Target, an ABM domain-containing protein from Dermatophilaceae: MTSFYAEFTAAAGREDDCARLVADYTQATRAEEGCVVFEPYVERDRPRRYFIYEVYEDDQAFADHVASPHGVQFNEQLGDVIEEDASRLKFLDRPPLND

Starting nanobody: EVQLQASGGGLVQAGGSLRLSCAASGRISENSVMAWFRQAPGKEREFVTAIILGANIKSYTDSVKGRFTISRDNAKNTVYLEMNSLKPEDTAVYYCATLTDIRRASFRNPDGMDYWGQGTQVTVSS

A model of the two together, with the target as the first chain:
């Protein structure tokens, strides 16, 4: 499985546009056969700050996701409504757990 | 701007091994992809393998799985392609390429790559 989170901050005055983009992207991404988890959040005390937890079946499913028409479109449009140049991705491994 | 230097090609007999190197200079981030493509005479450039640099996520085309291994030297902006059990069908010019951010395009599509290195010839004789 391929796990990561994405972070970005909606620009001041663009909060509704960013929310709309994220909502549409969530619906499209969850419809992908290879999408296991797609869960957007905002920070409680910083509600313009997004955190999206994502899991795909494997590296192929992740590659198909980023190359999808909705993936390319989202990343293009997101750049216009956030403070950063682009979302920041952090890939994750499961830590070793006792029992 | 990224510059890429590929090396390590040559002539080898079927069943043999080669190691290719691709050194990158310029802006590389953890979301960047370094990829190998190859082009046989009369054919289109095709995806071979790629590595997402920060995450060390690797992808291989089916025909090379189990025979080729991509790796990265974390101390340098250099990736390696270890090619084992080479077949005459692997004969091609091998190119390294970068996609500066995985969110911009599919790393399996040559049209999506941002920068290309010069090719290095790999010839596998029977």
């Amino acid at each position: 499985m391929t796990s990561f989170y994405a972070e970005f901050t909606a620009a001041a005055g663009r909060e509704d546009d960013c929310a709309r983009l994220v909502a549409d992207y969530t619906q499209a991404t969850r419809a992908e056969e290879g999408c296991v988890v797609f869960e957007p959040y905002v920070e409680r005390d910083r509600p313009r700050r997004y955190f999206i937890y994502e899991v795909y079946e494997d590296d192929q499913a992740f590659a198909d996701h980023v190359a999808s028409p909705h993936g390319v479109q989202f990343n293009e449009q997101l750049g216009d409504v956030i403070e950063e140049d682009a979302s920041r991705l952090k890939f994750l491994d499961r830590p070793p757990l006792n029992d | 701007e990224v510059q890429l230097q590929a090396s390590g090609g040559g002539l080898v007999q079927a069943g043999g091994s080669l190691r290719l190197s691709c050194a990158a200079s310029g802006r590389i981030s953890e979301n960047s992809v370094m990829a190998w493509f190859r082009q046989a005479p009369g054919k289109e450039r095709e995806f071979v393998t790629a590595i997402i640099l920060g995450a060390n996520i690797k992808s291989y085309t089916d025909s090379v799985k189990g025979r080729f291994t991509i790796s990265r030297d974390n101390a340098k902006n250099t990736v390696y392609l270890e090619m084992n059990s080479l077949k005459p069908e692997d004969t091609a010019v091998y190119y390294c390429a970068t996609l500066t951010d995985i969110r911009r395009a599919s790393f399996r599509n040559p049209d999506g790559m941002d920068y290309w290195g010069q090719g290095t010839q790999v010839t596998v004789s029977s």

The site combines a helical surface of the target, including Phe62, Ala63, Val66 and Ala67, with strand residues Leu89 and Phe91 and a loop carrying Ala86 and Ser87. The nanobody's CDR2 starts out against target Asp59, Phe62 and Phe91, while CDR3 reaches from the helical surface across to the loop. Numbering is sequential along each chain and does not follow an antibody scheme. All structures and changes in binding here are computed, not measured. Each candidate is built on the best design so far, which I call the reference.

The first candidate carries Ser106Met in CDR3, where the serine only grazes target Ala67. The predicted effect on binding is negative. The complex has no reliable pose, so there are no new contacts to read, though a long side chain may be hard to fit beside the helix. Ser106 stays.

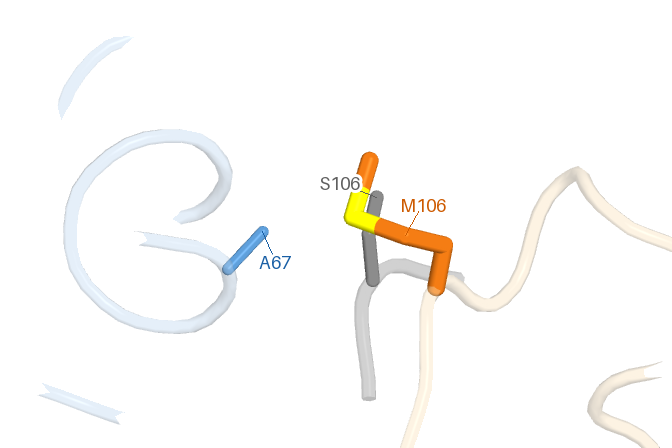
Ser106Met beside target Ala67, with the old side chain in gray, the new one in orange and the target in blue. Only one of the repeated predictions is pictured each time, with dashes for its possible hydrogen bonds; the description keeps to bonds found in a majority of the models.

Ala55Val/Ser106Tyr changes that same serine along with a CDR2 alanine that rests on target Phe91. Carrying the pair, the binder is predicted to interact more weakly than the reference. Again the model cannot place it with confidence. Both replacements add bulk, but either could be responsible, and neither is kept.

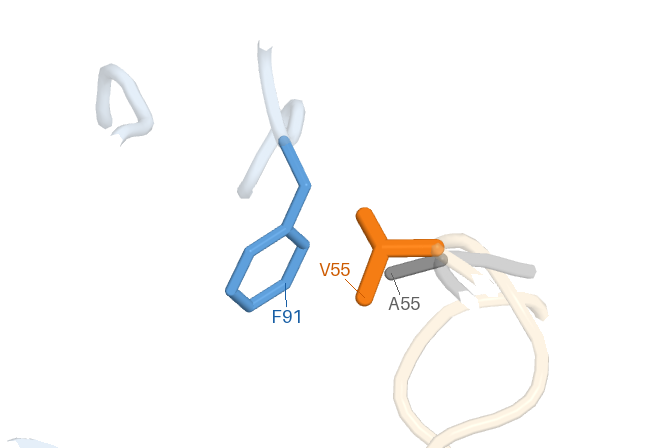
Ala55Val near target Phe91, with the variant laid onto the reference pose.

Ala55Pro changes only the alanine on target Phe91. This binder comes out as a stronger predicted hit and becomes the reference. Proline lies against the same ring, while binder Arg103 gives up a hydrogen bond to target Ser87. The contacts don't explain the gain; perhaps proline stiffens the CDR2 turn in a useful shape.

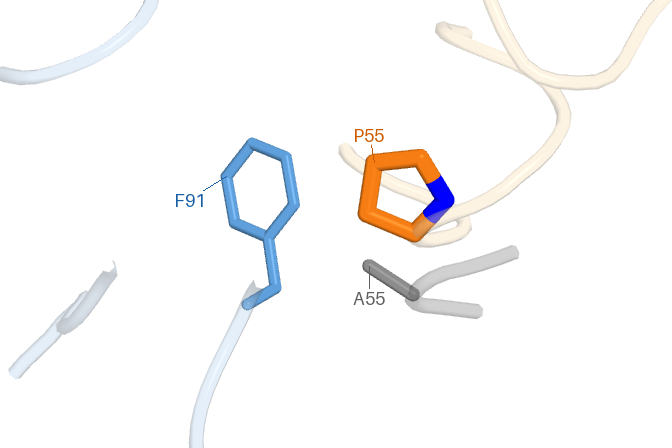
Ala55Pro beside target Phe91.

Pro55Asp/Ile102Leu/Phe107Leu replaces the proline on target Phe91 and two CDR3 residues, the isoleucine on target Val66 and the phenylalanine on target Ala63 and Val66. Together they yield a far looser binder in the prediction and are dropped. No dependable pose emerges. A charge against an aromatic ring and reshaped packing on the helix are both plausible costs, but they can't be separated.

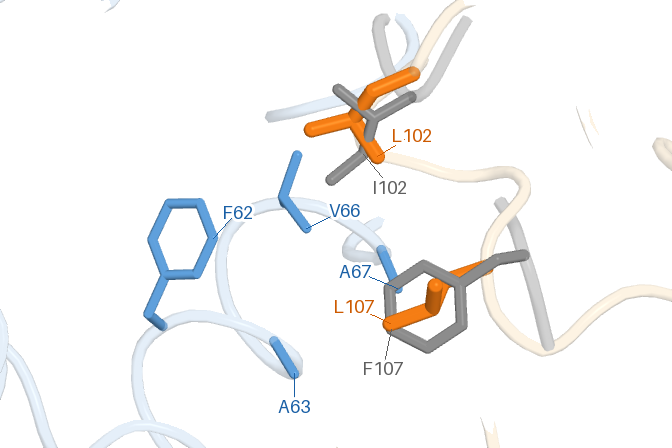
Ile102Leu/Phe107Leu overlaid on the reference pose, with target Phe62, Ala63, Val66 and Ala67.

Arg103Ser shortens a CDR3 arginine that lies against target Asn75 and Ala86 and hydrogen-bonds to the backbone of Ser87. When it is applied, binding is expected to persist about unchanged, so the reference keeps its arginine. The serine retains the backbone bond and adds another to target Ser87, and binder Asn31 gains one to the backbone of target Leu89. These polar contacts may make up for the lost packing.

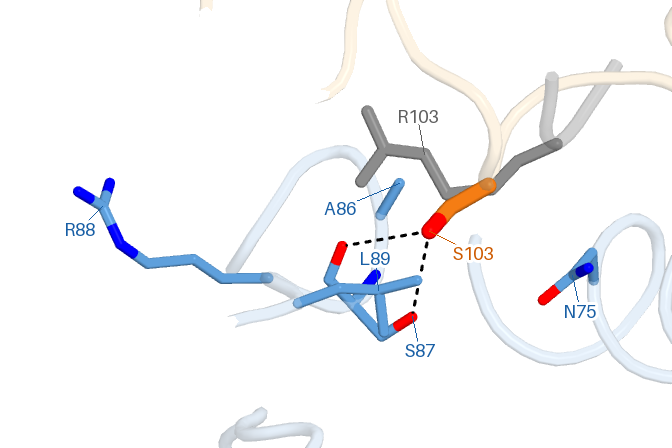
Arg103Ser with target Asn75, Ala86, Ser87 and Leu89.

Ile102Tyr/Arg104Phe replaces the isoleucine on target Val66 and a CDR3 arginine with no lasting target contact. The computed effect on binding is positive, and both are carried forward. Tyr102 covers target Phe62 and Val66, and Phe104 meets target Ala86. Binder Arg103 gains a backbone hydrogen bond to target Asn75, while binder Ile52 loses its packing against target Phe62. The rings probably bury more nonpolar surface, although this candidate alone cannot divide the credit.

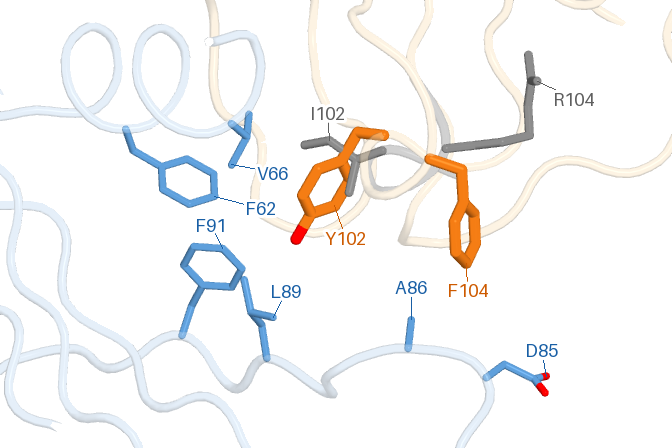
Ile102Tyr/Arg104Phe with target Phe62, Val66, Ala86 and their neighbours.

Phe107Tyr adds a hydroxyl to the ring lying across target Ala63, Val66 and Ala67. With it, the binder forms a weaker modelled interaction than the reference, so the replacement is set aside. The tyrosine keeps target Ala63 and Val66 but leaves Ala67, and binder Ser106 loses a hydrogen bond to that residue's backbone. Making room for the hydroxyl may nudge this stretch of CDR3 off the helix.

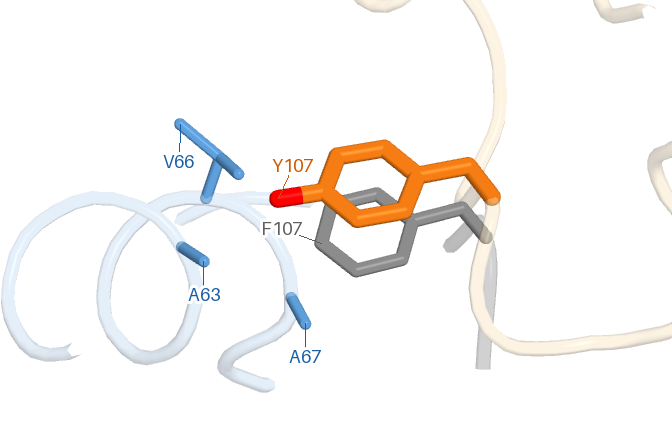
Phe107Tyr with target Ala63, Val66 and Ala67.

Ile52Phe enlarges a CDR2 residue that now only brushes target Phe62. The result is a stronger predicted hit and the new reference. Phe52 packs against target Phe62 and Val66, apparently filling space the isoleucine could not reach. That seems to outweigh losing the hydrogen bond from binder Ser106 to the backbone of target Ala67.

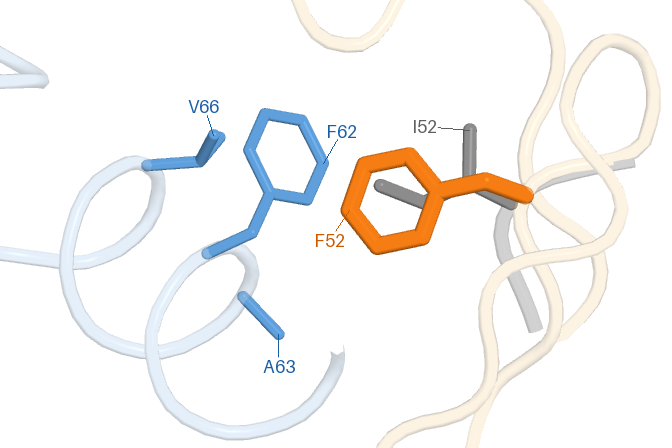
Ile52Phe with target Phe62, Ala63 and Val66.

Phe104Asn puts a small amide in place of the ring resting on target Asp85 and Ala86. It yields a looser binder in the model, and Phe104 stays. The asparagine finds no lasting partner, which suggests that the ring's reach and surface contribute in their own right.

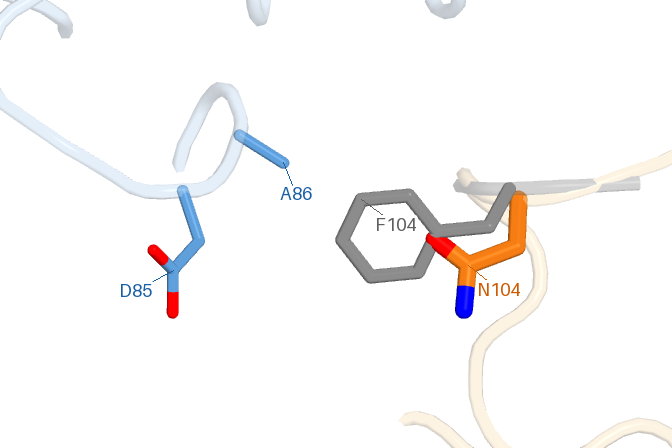
Phe104Asn near target Asp85 and Ala86.

Tyr102Leu removes the ring that currently sits on target Val66 and Leu89. With this replacement, binding is expected to weaken, so tyrosine is retained. Leucine makes no persistent contact, and the losses spread: binder Ser59 loses its hydrogen bond to target Gln60, binder Arg103 its bond to the target Ser87 backbone, and binder Phe104 its packing on target Ala86. The tyrosine probably helps seat the surrounding loops, which hydrophobicity alone does not achieve.

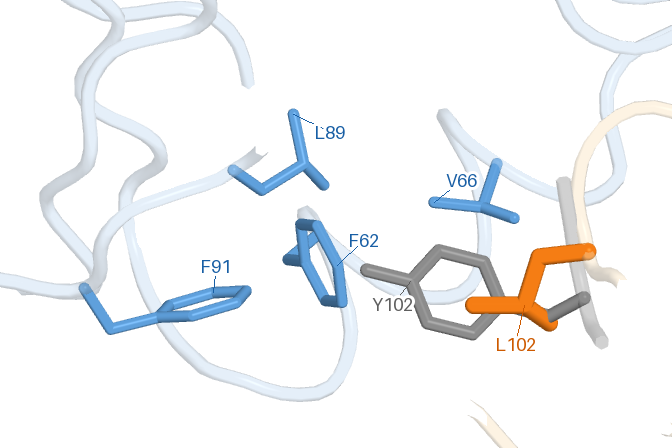
Tyr102Leu with target Phe62, Val66, Leu89 and Phe91.

Phe107Tyr comes up again on the present reference, where the phenylalanine still spans target Ala63, Val66 and Ala67. Its predicted effect on binding is positive, and it joins the reference. The tyrosine keeps all of that packing and adds a hydrogen bond to the backbone of target Ala63. The only sequence difference from the earlier attempt is binder Phe52, which may seat the neighbouring ring differently. The binder's Ser106 hydrogen bond had also already gone with Ile52Phe, so that cost may no longer apply. A verdict on a replacement depends on its background.

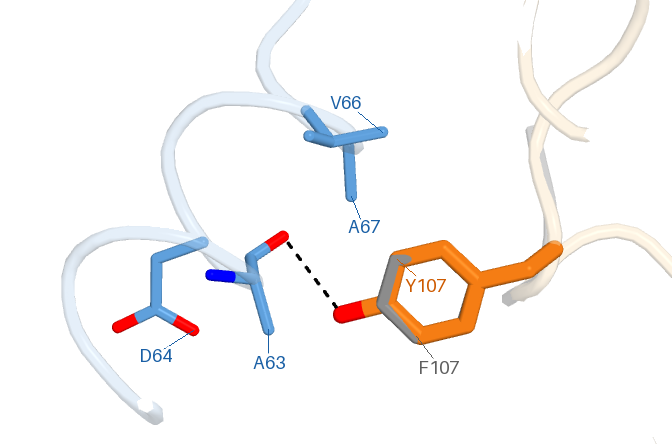
Phe107Tyr with target Ala63, Asp64, Val66 and Ala67.

Val33Ala/Thr100Glu/Ser106Asn changes a CDR1 valine and a CDR3 threonine, neither in regular contact with the target, plus the serine that skims target Ala67 and Val72. Carrying all three, the binder forms a stronger predicted interaction and becomes the reference. Ala33 and Glu100 remain out of contact, while Asn106 settles on target Ala67. Binder Arg103 gains packing and a backbone hydrogen bond with target Asn75, plus a bond to Ser87. In exchange, binder Tyr60 and Lys65 let go of target Gln60, and binder Tyr102 leaves target Leu89. Asn106 supplies the direct contact, but the other two could matter just as much by shaping the loops.

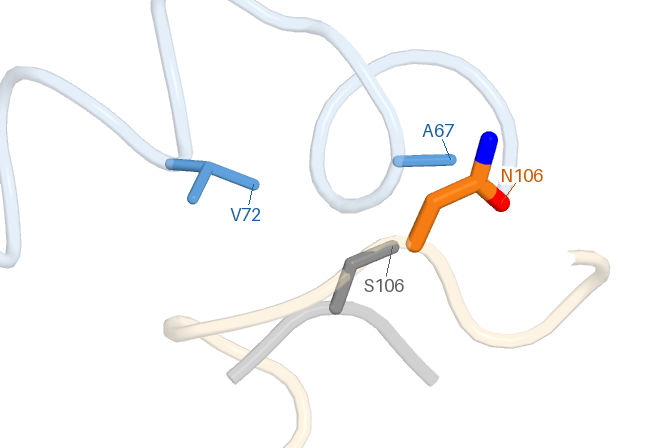
Ser106Asn with target Ala67 and Val72.

Arg103Ile replaces the arginine that now packs against target Asn75 and Leu89 and hydrogen-bonds with Asn75 and Ser87. This binder is a far weaker predicted hit than the reference and is discarded. Isoleucine keeps only the packing on target Asn75. Binder Tyr102 comes off target Phe62 and Val66, although binder Tyr107 gains a bond to the target Ala63 backbone and binder Arg108 meets target Ala67. Since serine was tolerated here in an earlier background, hydrogen bonding to target Ser87 probably matters more than length or charge.

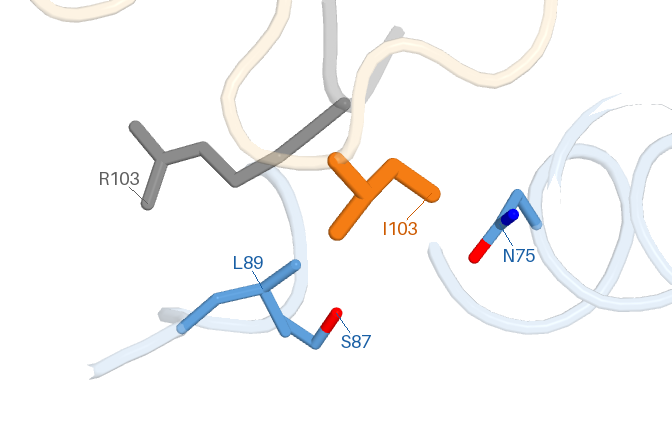
Arg103Ile with target Asn75, Ser87 and Leu89, the old binder laid onto the new pose.

Tyr102His puts a smaller, more polar ring where tyrosine covers target Phe62 and Val66. It is computed to yield a far looser binder, so Tyr102 stays. The pose shifts, leaving histidine only glancing off target Ala86, Ser87 and Arg88. Binder Phe52 loses target Val66 and binder Arg103 loses target Asn75, while binder Ala105 picks up Asn75 and binder Tyr107 gains contacts with target Ala63 and Val66. Taken with the leucine result, this suggests the patch needs a ring that is both large and mostly nonpolar.

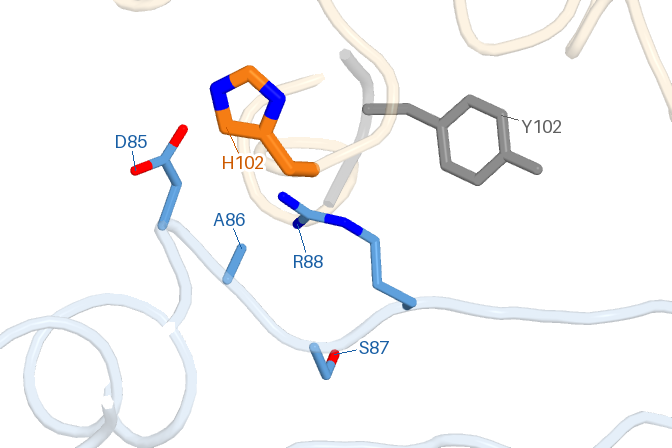
Tyr102His with target Ala86, Ser87 and Arg88, the old binder laid onto the new pose.

Ile57Leu moves the branch point of a CDR2 side chain touching target Asp59, Phe62 and Phe91. When it is applied, binding is predicted to weaken, and isoleucine is kept. Leucine holds target Asp59 and Phe62 but misses Phe91. The two residues are the same size, so shape is the likely reason isoleucine bridges helix and strand.

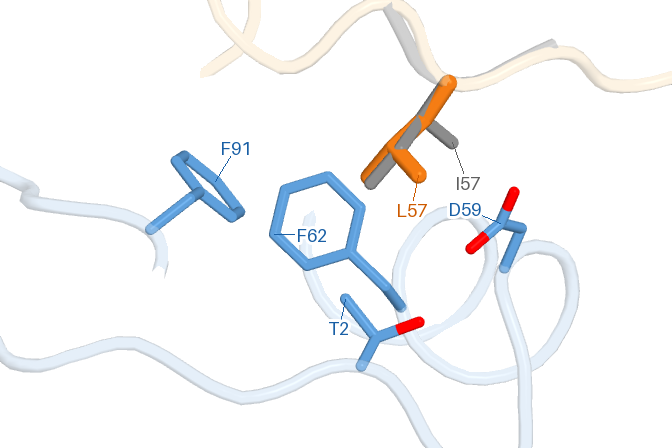
Ile57Leu with target Asp59, Phe62 and Phe91.

Pro55Leu/Asn106Thr changes the proline on target Phe91 and the asparagine on target Ala67. The modelled effect on binding is strongly negative, and neither is adopted. There is no trustworthy pose to inspect. A more flexible CDR2 turn or a branched residue crowding the helix could each contribute.

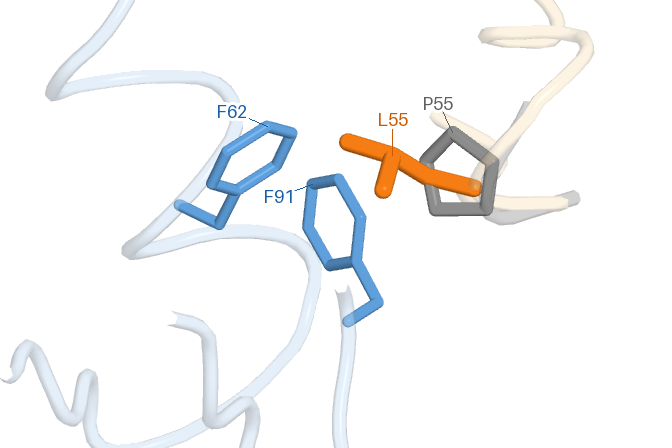
Pro55Leu near target Phe62 and Phe91, with the variant laid onto the reference pose.

Ser59Leu/Tyr107Glu replaces a CDR2 serine hydrogen-bonded to target Gln60 and the tyrosine lying on target Ala63 and Ala67. Carrying these, the binder forms a far weaker predicted interaction, and the reference stands. Leu59 trades the hydrogen bond for packing on target Gln60 and Ala63, while Glu107 hardly reaches the two alanines. Losing the ring and placing an acid near target Asp64 may be costly, but the serine's lost bond could share the blame.

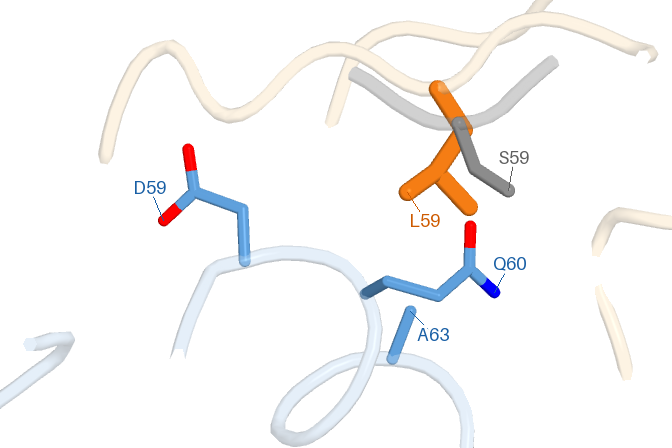
Ser59Leu with target Asp59, Gln60 and Ala63.

The best design overall is the one carrying Val33Ala/Ile52Phe/Ala55Pro/Thr100Glu/Ile102Tyr/Arg104Phe/Ser106Asn/Phe107Tyr. It is predicted to bind far better than the starting nanobody, and its interface is modelled with confidence.

Final sequence: EVQLQASGGGLVQAGGSLRLSCAASGRISENSAMAWFRQAPGKEREFVTAIFLGPNIKSYTDSVKGRFTISRDNAKNTVYLEMNSLKPEDTAVYYCATLEDYRFANYRNPDGMDYWGQGTQVTVSS

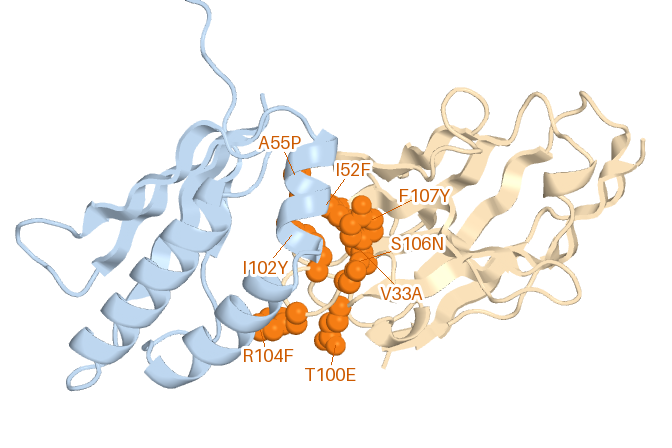
The whole final complex, with the target in pale blue, the binder in pale orange and the side chains that differ from the start as orange spheres.

For this target, the predictions favor large aromatic side chains over the nonpolar helical patch of Phe62, Ala63, Val66 and Ala67. Binder Phe52, Tyr102 and Tyr107 supply them, with tyrosine preferred at 107 only once Phe52 is present. Toward target Phe91, they favor binder Pro55 and Ile57. On the other side, they favor a hydrogen-bonding residue at binder position 103 to hold target Ser87, and a ring at 104, which ends up against target Asn75 and Glu76. Binder Ser59 bonding to target Gln60, binder Asn106 on target Ala67 and the salt bridge from binder Arg108 to target Asp64 complete the interface, though none is tested alone.

The predictions argue against leucine or histidine at binder position 102, isoleucine at 103, asparagine at 104, methionine at 106 and leucine at 57. Replacing Pro55 or giving up the ring at 107 also looks risky, although that evidence comes only from combined replacements.